# Nanobody changes against a putative transcriptional regulator

A glutamate stands out on a helix beside a leucine-rich patch of the target, a putative transcriptional regulator from Hyphomicrobiales (possibly one domain of it). All structures here are predicted, and every outcome is computed from their interfaces rather than measured.

Target: MSRLRQILGRNLRLARNRLKLSQEVLAGESGVDRTYVSGIERGLRNPSVDLIEKLAGALGVTAADLITDPAPESLRRKPDEDAEAEASG

Starting nanobody: ELQLVESGGGLVQAGGSLTVSCAASGRTSSIRVMGWSRQAPGKERELVAVIFGSGSTYYADTVKGRFTISRDNAKNTLYLQMNSLKPEDTAMYYCAALVGPPPISVYWGQGTQVTVSG

In silico complex, binder last:
Amino acid sequence: MSRLRQILGRNLRLARNRLKLSQEVLAGESGVDRTYVSGIERGLRNPSVDLIEKLAGALGVTAADLITDPAPESLRRKPDEDAEAEASG
Amino acid sequence: ELQLVESGGGLVQAGGSLTVSCAASGRTSSIRVMGWSRQAPGKERELVAVIFGSGSTYYADTVKGRFTISRDNAKNTLYLQMNSLKPEDTAMYYCAALVGPPPISVYWGQGTQVTVSG
Repeated sequence: MSRLRQILGRNLRLARNRLKLSQEVLAGESGVDRTYVSGIERGLRNPSVDLIEKLAGALGVTAADLITDPAPESLRRKPDEDAEAEASG
Repeated sequence: ELQLVESGGGLVQAGGSLTVSCAASGRTSSIRVMGWSRQAPGKERELVAVIFGSGSTYYADTVKGRFTISRDNAKNTLYLQMNSLKPEDTAMYYCAALVGPPPISVYWGQGTQVTVSG
């Protein structure tokens, strides 16, 4: 499994989940099939650069942003911020 | 650093209207997507509406046709116009913003309470 597939899937899932967007909503905005979005988030797909740009466009970011490894500290749940934002809250 | 401050919440009778606002300050040029979520007591936080960078909007089925999201880019302010309010719309309403550049991050405000009685 490509390291870039893992980074892309993680960035996409984190951004989507923190905005409370379903995969269907992101798929609709990006013009990408929902099942393909699911596969990308799980690291199971090898999307074209054009498809990565579609996903980035939906989020208003660049393709480079989506394939930049997030800092481990930015992913770590903080009691005050992430607990308030997560579904269990 | 981005800060989001919600305002405009309050008590309103069922069938009434209310507009809540979210003022953004700081890294406002980094904002890419904005939206509203809400959390009723004992419930999970749920998406209400989002406005994407393209200007496209999305609404949860439970509010579609009654709520309108908009933003004023000059004022860096997000709005939610809520019409035909129902008791089940009672919740803390939170503003969220996705920012770049990497790492991609989402910021939340502290929320504004909307209470619908009757």

Numbering is sequential along each chain, not by an antibody scheme. The glutamate, target Glu29, initially hydrogen-bonds with binder Ser54 and Ser56 in CDR2, while the CDR loops and framework share the surface around target Leu19, Lys20, Leu21 and Val61. Each mutant is built on and compared with the working design, the best binder so far.

## Histidine in place of Tyr58

Histidine in place of Tyr58 scores above the starting nanobody and is kept. Either ring at this CDR2 position rests against target Val25, so the contacts do not explain the gain.

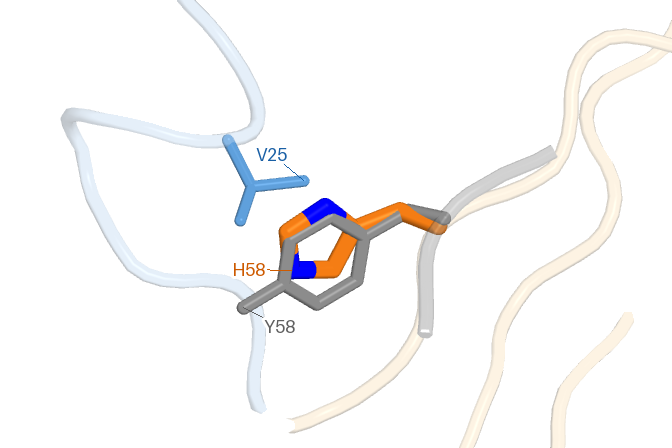
Histidine (orange) in place of Tyr58 (gray), with target Val25 (blue). Dashes in these pictures mark polar contacts in a single prediction; the description keeps to bonds found in a majority of the models.

## Tyrosine in place of His58, phenylalanine in place of Leu98

With tyrosine back in place of His58 and phenylalanine in place of CDR3 Leu98, the mutant ranks far lower. Leu98 touches target Ala15 and Leu19, whereas phenylalanine reaches only Leu19. The pose shifts, and framework Arg45 and Leu47 leave target Lys20 and Leu21, respectively. The ring may fit poorly, but its effect cannot be separated from the reversion.

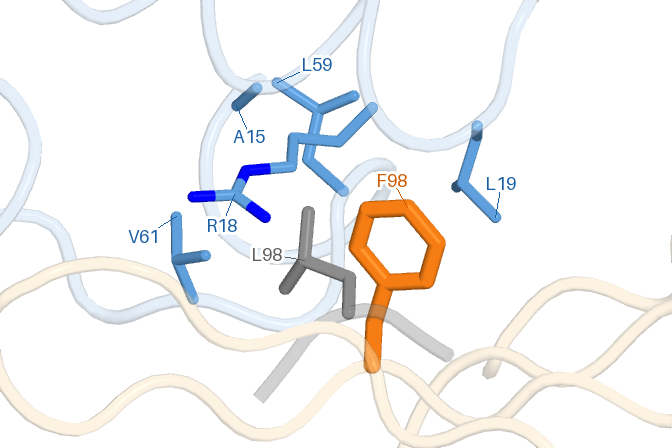
Phenylalanine in place of Leu98, with target Ala15, Arg18 and Leu19.

## Leucine in place of Pro103

Leucine in place of Pro103 brings a large predicted loss. This CDR3 proline meets target Pro70, while leucine finds no lasting partner, suggesting that hydrophobicity alone is insufficient here.

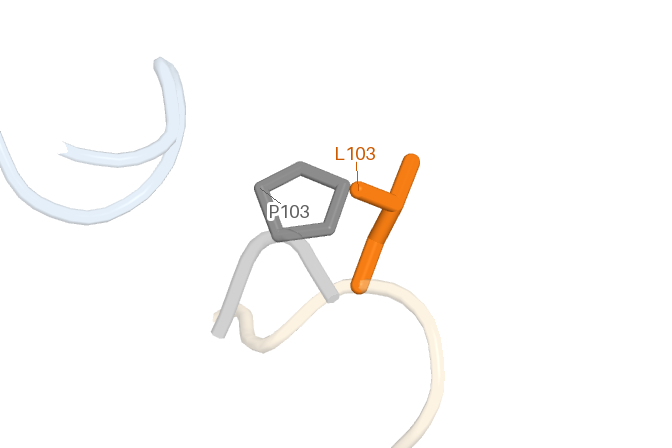
Leucine in place of Pro103, with the old binder overlaid on the new pose and no target residue near enough to draw.

## Glycine in place of Ser56, valine in place of Gly100

Glycine in place of Ser56, together with valine in place of Gly100, comes out ahead in the prediction, and both are carried forward. Position 56 only grazes target Glu29 before and after. In CDR3, valine reaches target Val61 and Asp65, where glycine has no consistent contact. Binder Arg32 and Gly53 gain hydrogen bonds to the backbone of target Gly60 and Ala58, respectively. Valine plausibly fills a gap, though this mutant isolates neither change.

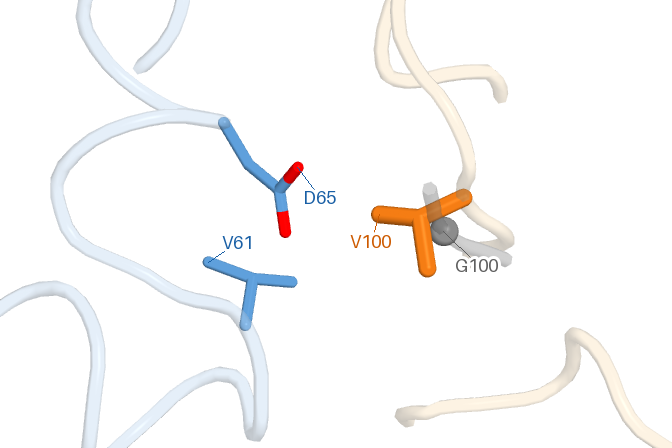
Valine in place of Gly100, with target Val61 and Asp65.

## Valine in place of Arg32, isoleucine in place of Val50

Pairing valine in place of Arg32 with isoleucine in place of Val50 scores far below the working design. In CDR1, valine still touches target Gly60 but loses arginine's hydrogen bond to it and its contact with Val61. In CDR2, isoleucine keeps target Leu21 and adds Leu19. Either change could be responsible.

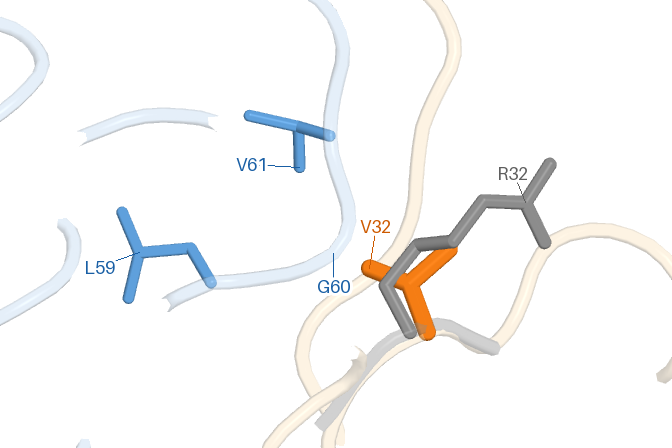
Valine in place of Arg32, with target Leu59, Gly60 and Val61.

## Methionine in place of Phe52

Methionine in place of Phe52 ranks about level, so phenylalanine stays in CDR2. Methionine retains target Leu21, Glu29 and Ala58 but loses Val25, while binder His58 gains a hydrogen bond to Glu29. A flexible nonpolar chain apparently covers much of the ring's role.

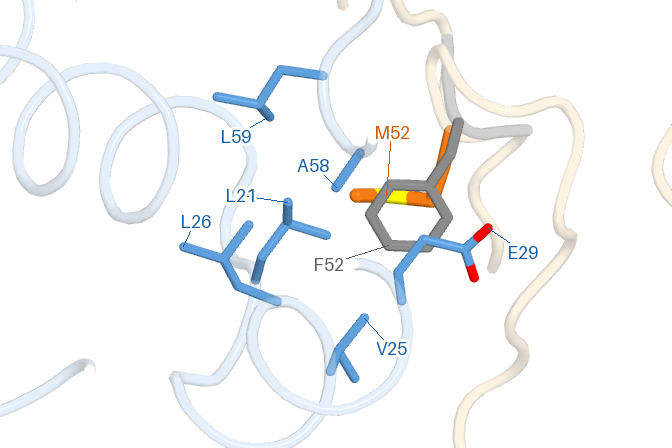
Methionine in place of Phe52, with target Leu21, Val25, Glu29 and Ala58.

## Lysine in place of Ile104

Lysine in place of Ile104 is computed to be strongly unfavorable. The CDR3 isoleucine lies against target Asp65 and Leu66, and the mutant cannot be placed reliably. Despite the nearby acid, nonpolar packing seems to matter more than an opposite charge.

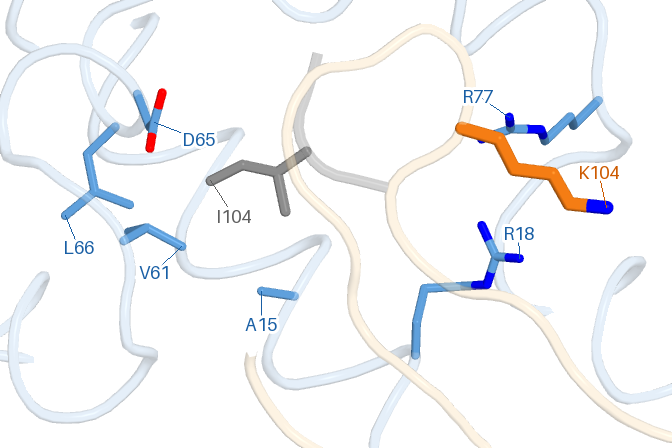
Lysine in place of Ile104, overlaid on the earlier design's pose, with target Val61, Asp65 and Leu66.

## Tyrosine in place of Pro103

Tyrosine in place of Pro103 gives a predicted gain and joins the working design. Its contact moves along a target loop from Pro70 to Ala71. Meanwhile, binder Pro102 leaves target Asp65 and Thr68, and binder Arg32 loses its hydrogen bond. A broad ring may suit this loop better than leucine does, but the contacts explain little of the gain.

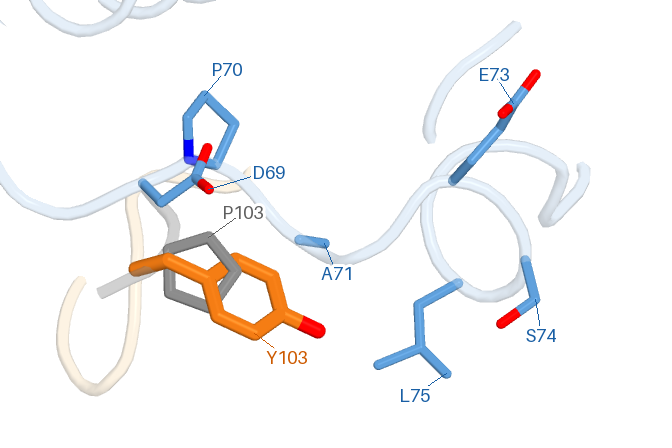
Tyrosine in place of Pro103, with target Asp69, Pro70 and Ala71.

## Tyrosine in place of Phe52, isoleucine in place of Tyr107

The mutant with tyrosine in place of Phe52 and isoleucine in place of Tyr107 comes out far behind in the prediction. Position 52 keeps only target Glu29, the pose shifts, and binder Gly53 and Ser54 lose their backbone hydrogen bonds to the target's Gly57–Ala58 segment. CDR3 position 107 has no stable target contact either way. The added hydroxyl may disturb a largely nonpolar seat, though an indirect effect from 107 remains possible.

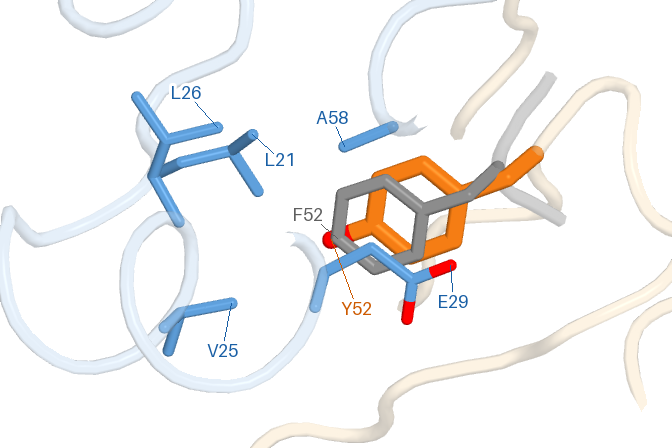
Tyrosine in place of Phe52, with target Leu21, Val25, Glu29 and Ala58.

## Valine in place of Arg32

On its own, valine in place of Arg32 ranks far lower. Arginine lies along target Gly60 and Val61, while the mutant has no dependable pose. Since the working design already lacks the Arg32 hydrogen bond, the side chain's reach is probably what counts.

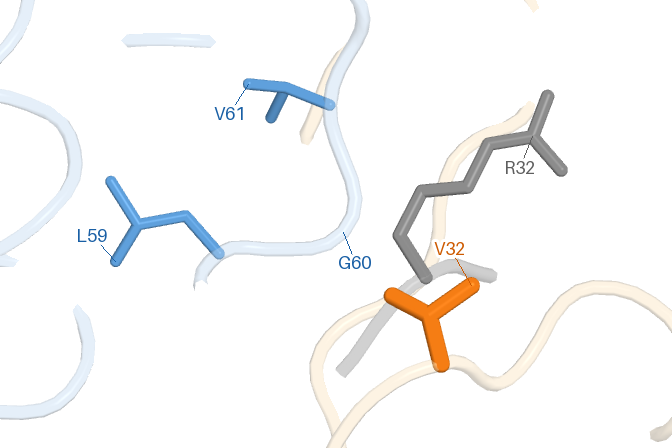
Valine in place of Arg32, with target Leu59, Gly60 and Val61.

## Glutamate in place of His58

Glutamate in place of His58 scores below the working design. Contact with target Val25 persists and does not explain the loss. Repulsion from target Glu29, a helical turn further on, is one possibility.

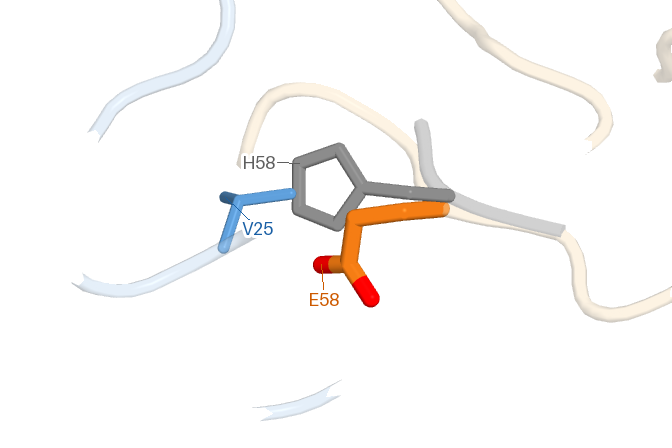
Glutamate in place of His58, with target Val25.

## Tryptophan in place of Val33

Tryptophan in place of Val33 causes a large predicted loss. The compact CDR1 valine nestles against target Leu19 and Leu59. The mutant yields no trustworthy pose, probably because an indole is too large for this space.

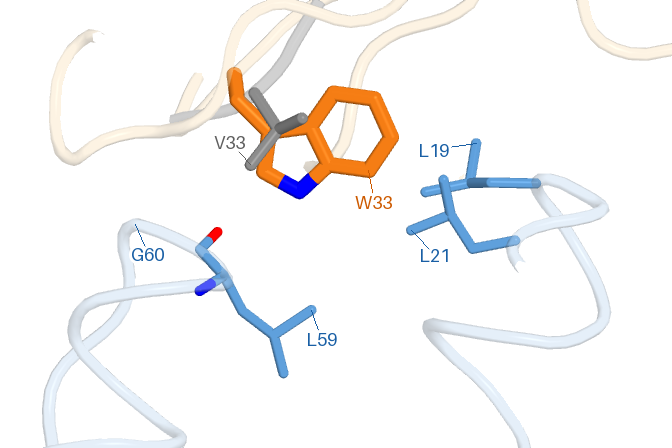
Tryptophan in place of Val33, with target Leu19, Leu21 and Leu59.

## Tryptophan in place of Ser54, isoleucine in place of Tyr103

Combining tryptophan in place of Ser54 with isoleucine in place of Tyr103 is computed to be highly unfavorable, and the binder's placement becomes uncertain. Ser54 hydrogen-bonds to target Glu29 and the backbone of Gly57 and Ala58, while binder Tyr103 meets target Ala71. Crowding in CDR2, loss of the CDR3 ring, or both could be the cause.

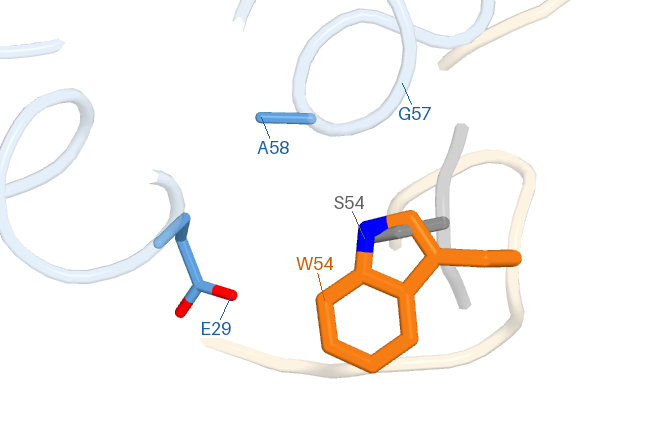
Tryptophan in place of Ser54, with target Glu29, Gly57 and Ala58.

## Serine in place of Gly53, alanine in place of Tyr103

With serine in place of Gly53 and alanine in place of Tyr103, the mutant ranks lower. The pose shifts, and serine trades glycine's backbone hydrogen bond with target Ala58 for glancing contacts with Gly57, Leu59 and Gly60. Alanine leaves target Ala71 and only brushes Asp69 and Pro70. Both contacts loosen, so neither change can be singled out.

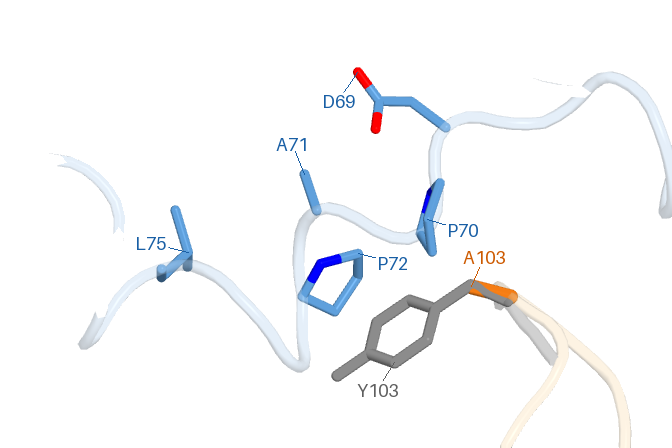
Alanine in place of Tyr103, with target Asp69, Pro70 and Ala71.

## Valine in place of Ser54

Valine in place of Ser54 comes out behind in the prediction. Serine's hydrogen bonds disappear, leaving faint contact with target Glu29 and Gly57. Valine has no hydroxyl to offer the carboxylate, and its branching may hold the backbones apart.

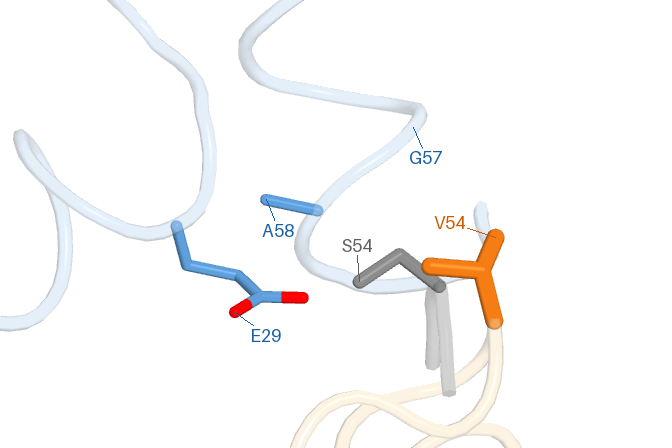
Valine in place of Ser54, with target Glu29, Gly57 and Ala58.

## Tryptophan in place of Val50, valine in place of Tyr103

Tryptophan in place of Val50, alongside valine in place of Tyr103, scores far below the working design. The original residues touch target Leu21 and Ala71, respectively, and the mutant has no convincing pose. Tryptophan may overfill the leucine patch, but the lost tyrosine could also contribute.

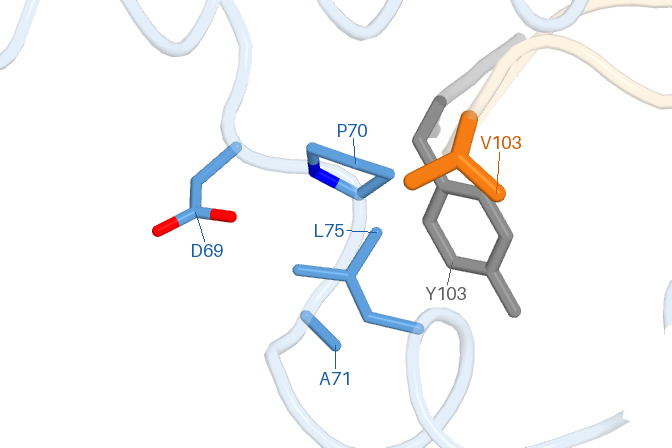
Valine in place of Tyr103, with target Asp69, Pro70 and Ala71.

## Glycine in place of Val100

Putting glycine back in place of Val100 brings a large predicted loss. This position's contacts with target Val61 and Asp65 vanish. Because binder Gly56 remains, the mutant isolates valine's contribution and supports the inference that it fills a gap.

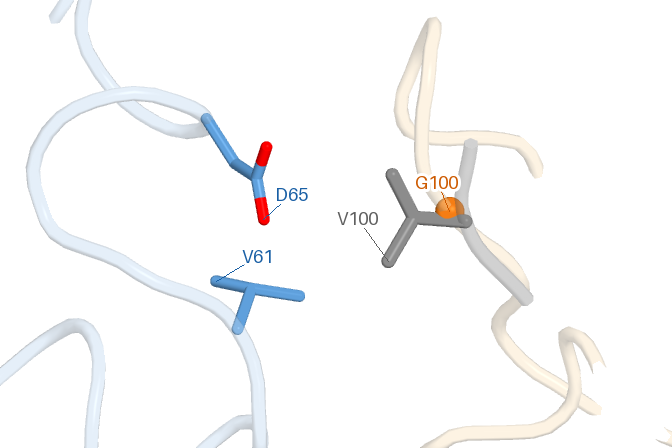
Glycine in place of Val100, with target Val61 and Asp65.

## The final design

The best design carries glycine in place of Ser56, histidine in place of Tyr58, valine in place of Gly100 and tyrosine in place of Pro103. It ranks far higher than the start, and its interface is predicted with confidence.

Final nanobody: ELQLVESGGGLVQAGGSLTVSCAASGRTSSIRVMGWSRQAPGKERELVAVIFGSGGTHYADTVKGRFTISRDNAKNTLYLQMNSLKPEDTAMYYCAALVVPPYISVYWGQGTQVTVSG

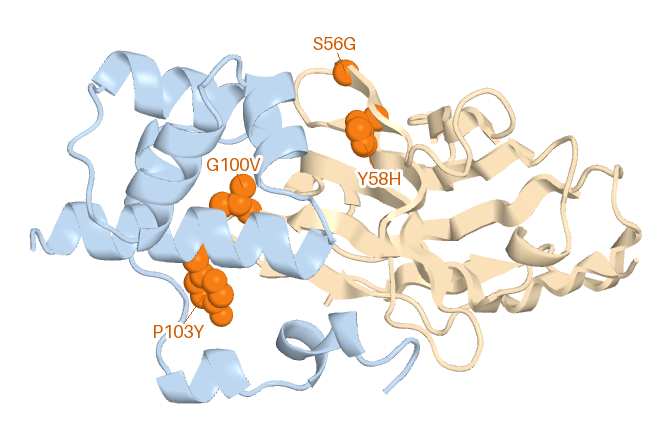
The final complex, with the target pale blue, the binder pale orange and side chains that differ from the start as orange spheres.

## What this target wants

The predictions favor modestly sized nonpolar side chains on the target's helices: binder Val33, Val50 and Leu98 around target Leu19 and Leu21, and binder Val100 and Ile104 around target Val61, Asp65 and Leu66. Binder position 52 accepts phenylalanine or methionine. The evidence for 50 and 98 comes only from paired changes.

In CDR2, they favor small residues, Gly53 and Ser54, whose backbones bond to the target helix end at Gly57 and Ala58, with serine also engaging target Glu29. Histidine ranks above tyrosine and glutamate at binder position 58, while Gly56 is never tested alone. Against the target's loops, they favor the binder's long Arg32 and aromatic Tyr103.

They weigh against tryptophan at 33, lysine at 104, leucine at 103, valine at 32 or 54, and glycine at 100. Tryptophan at 50 or 54 and tyrosine at 52 also look risky, though each appears only alongside another change.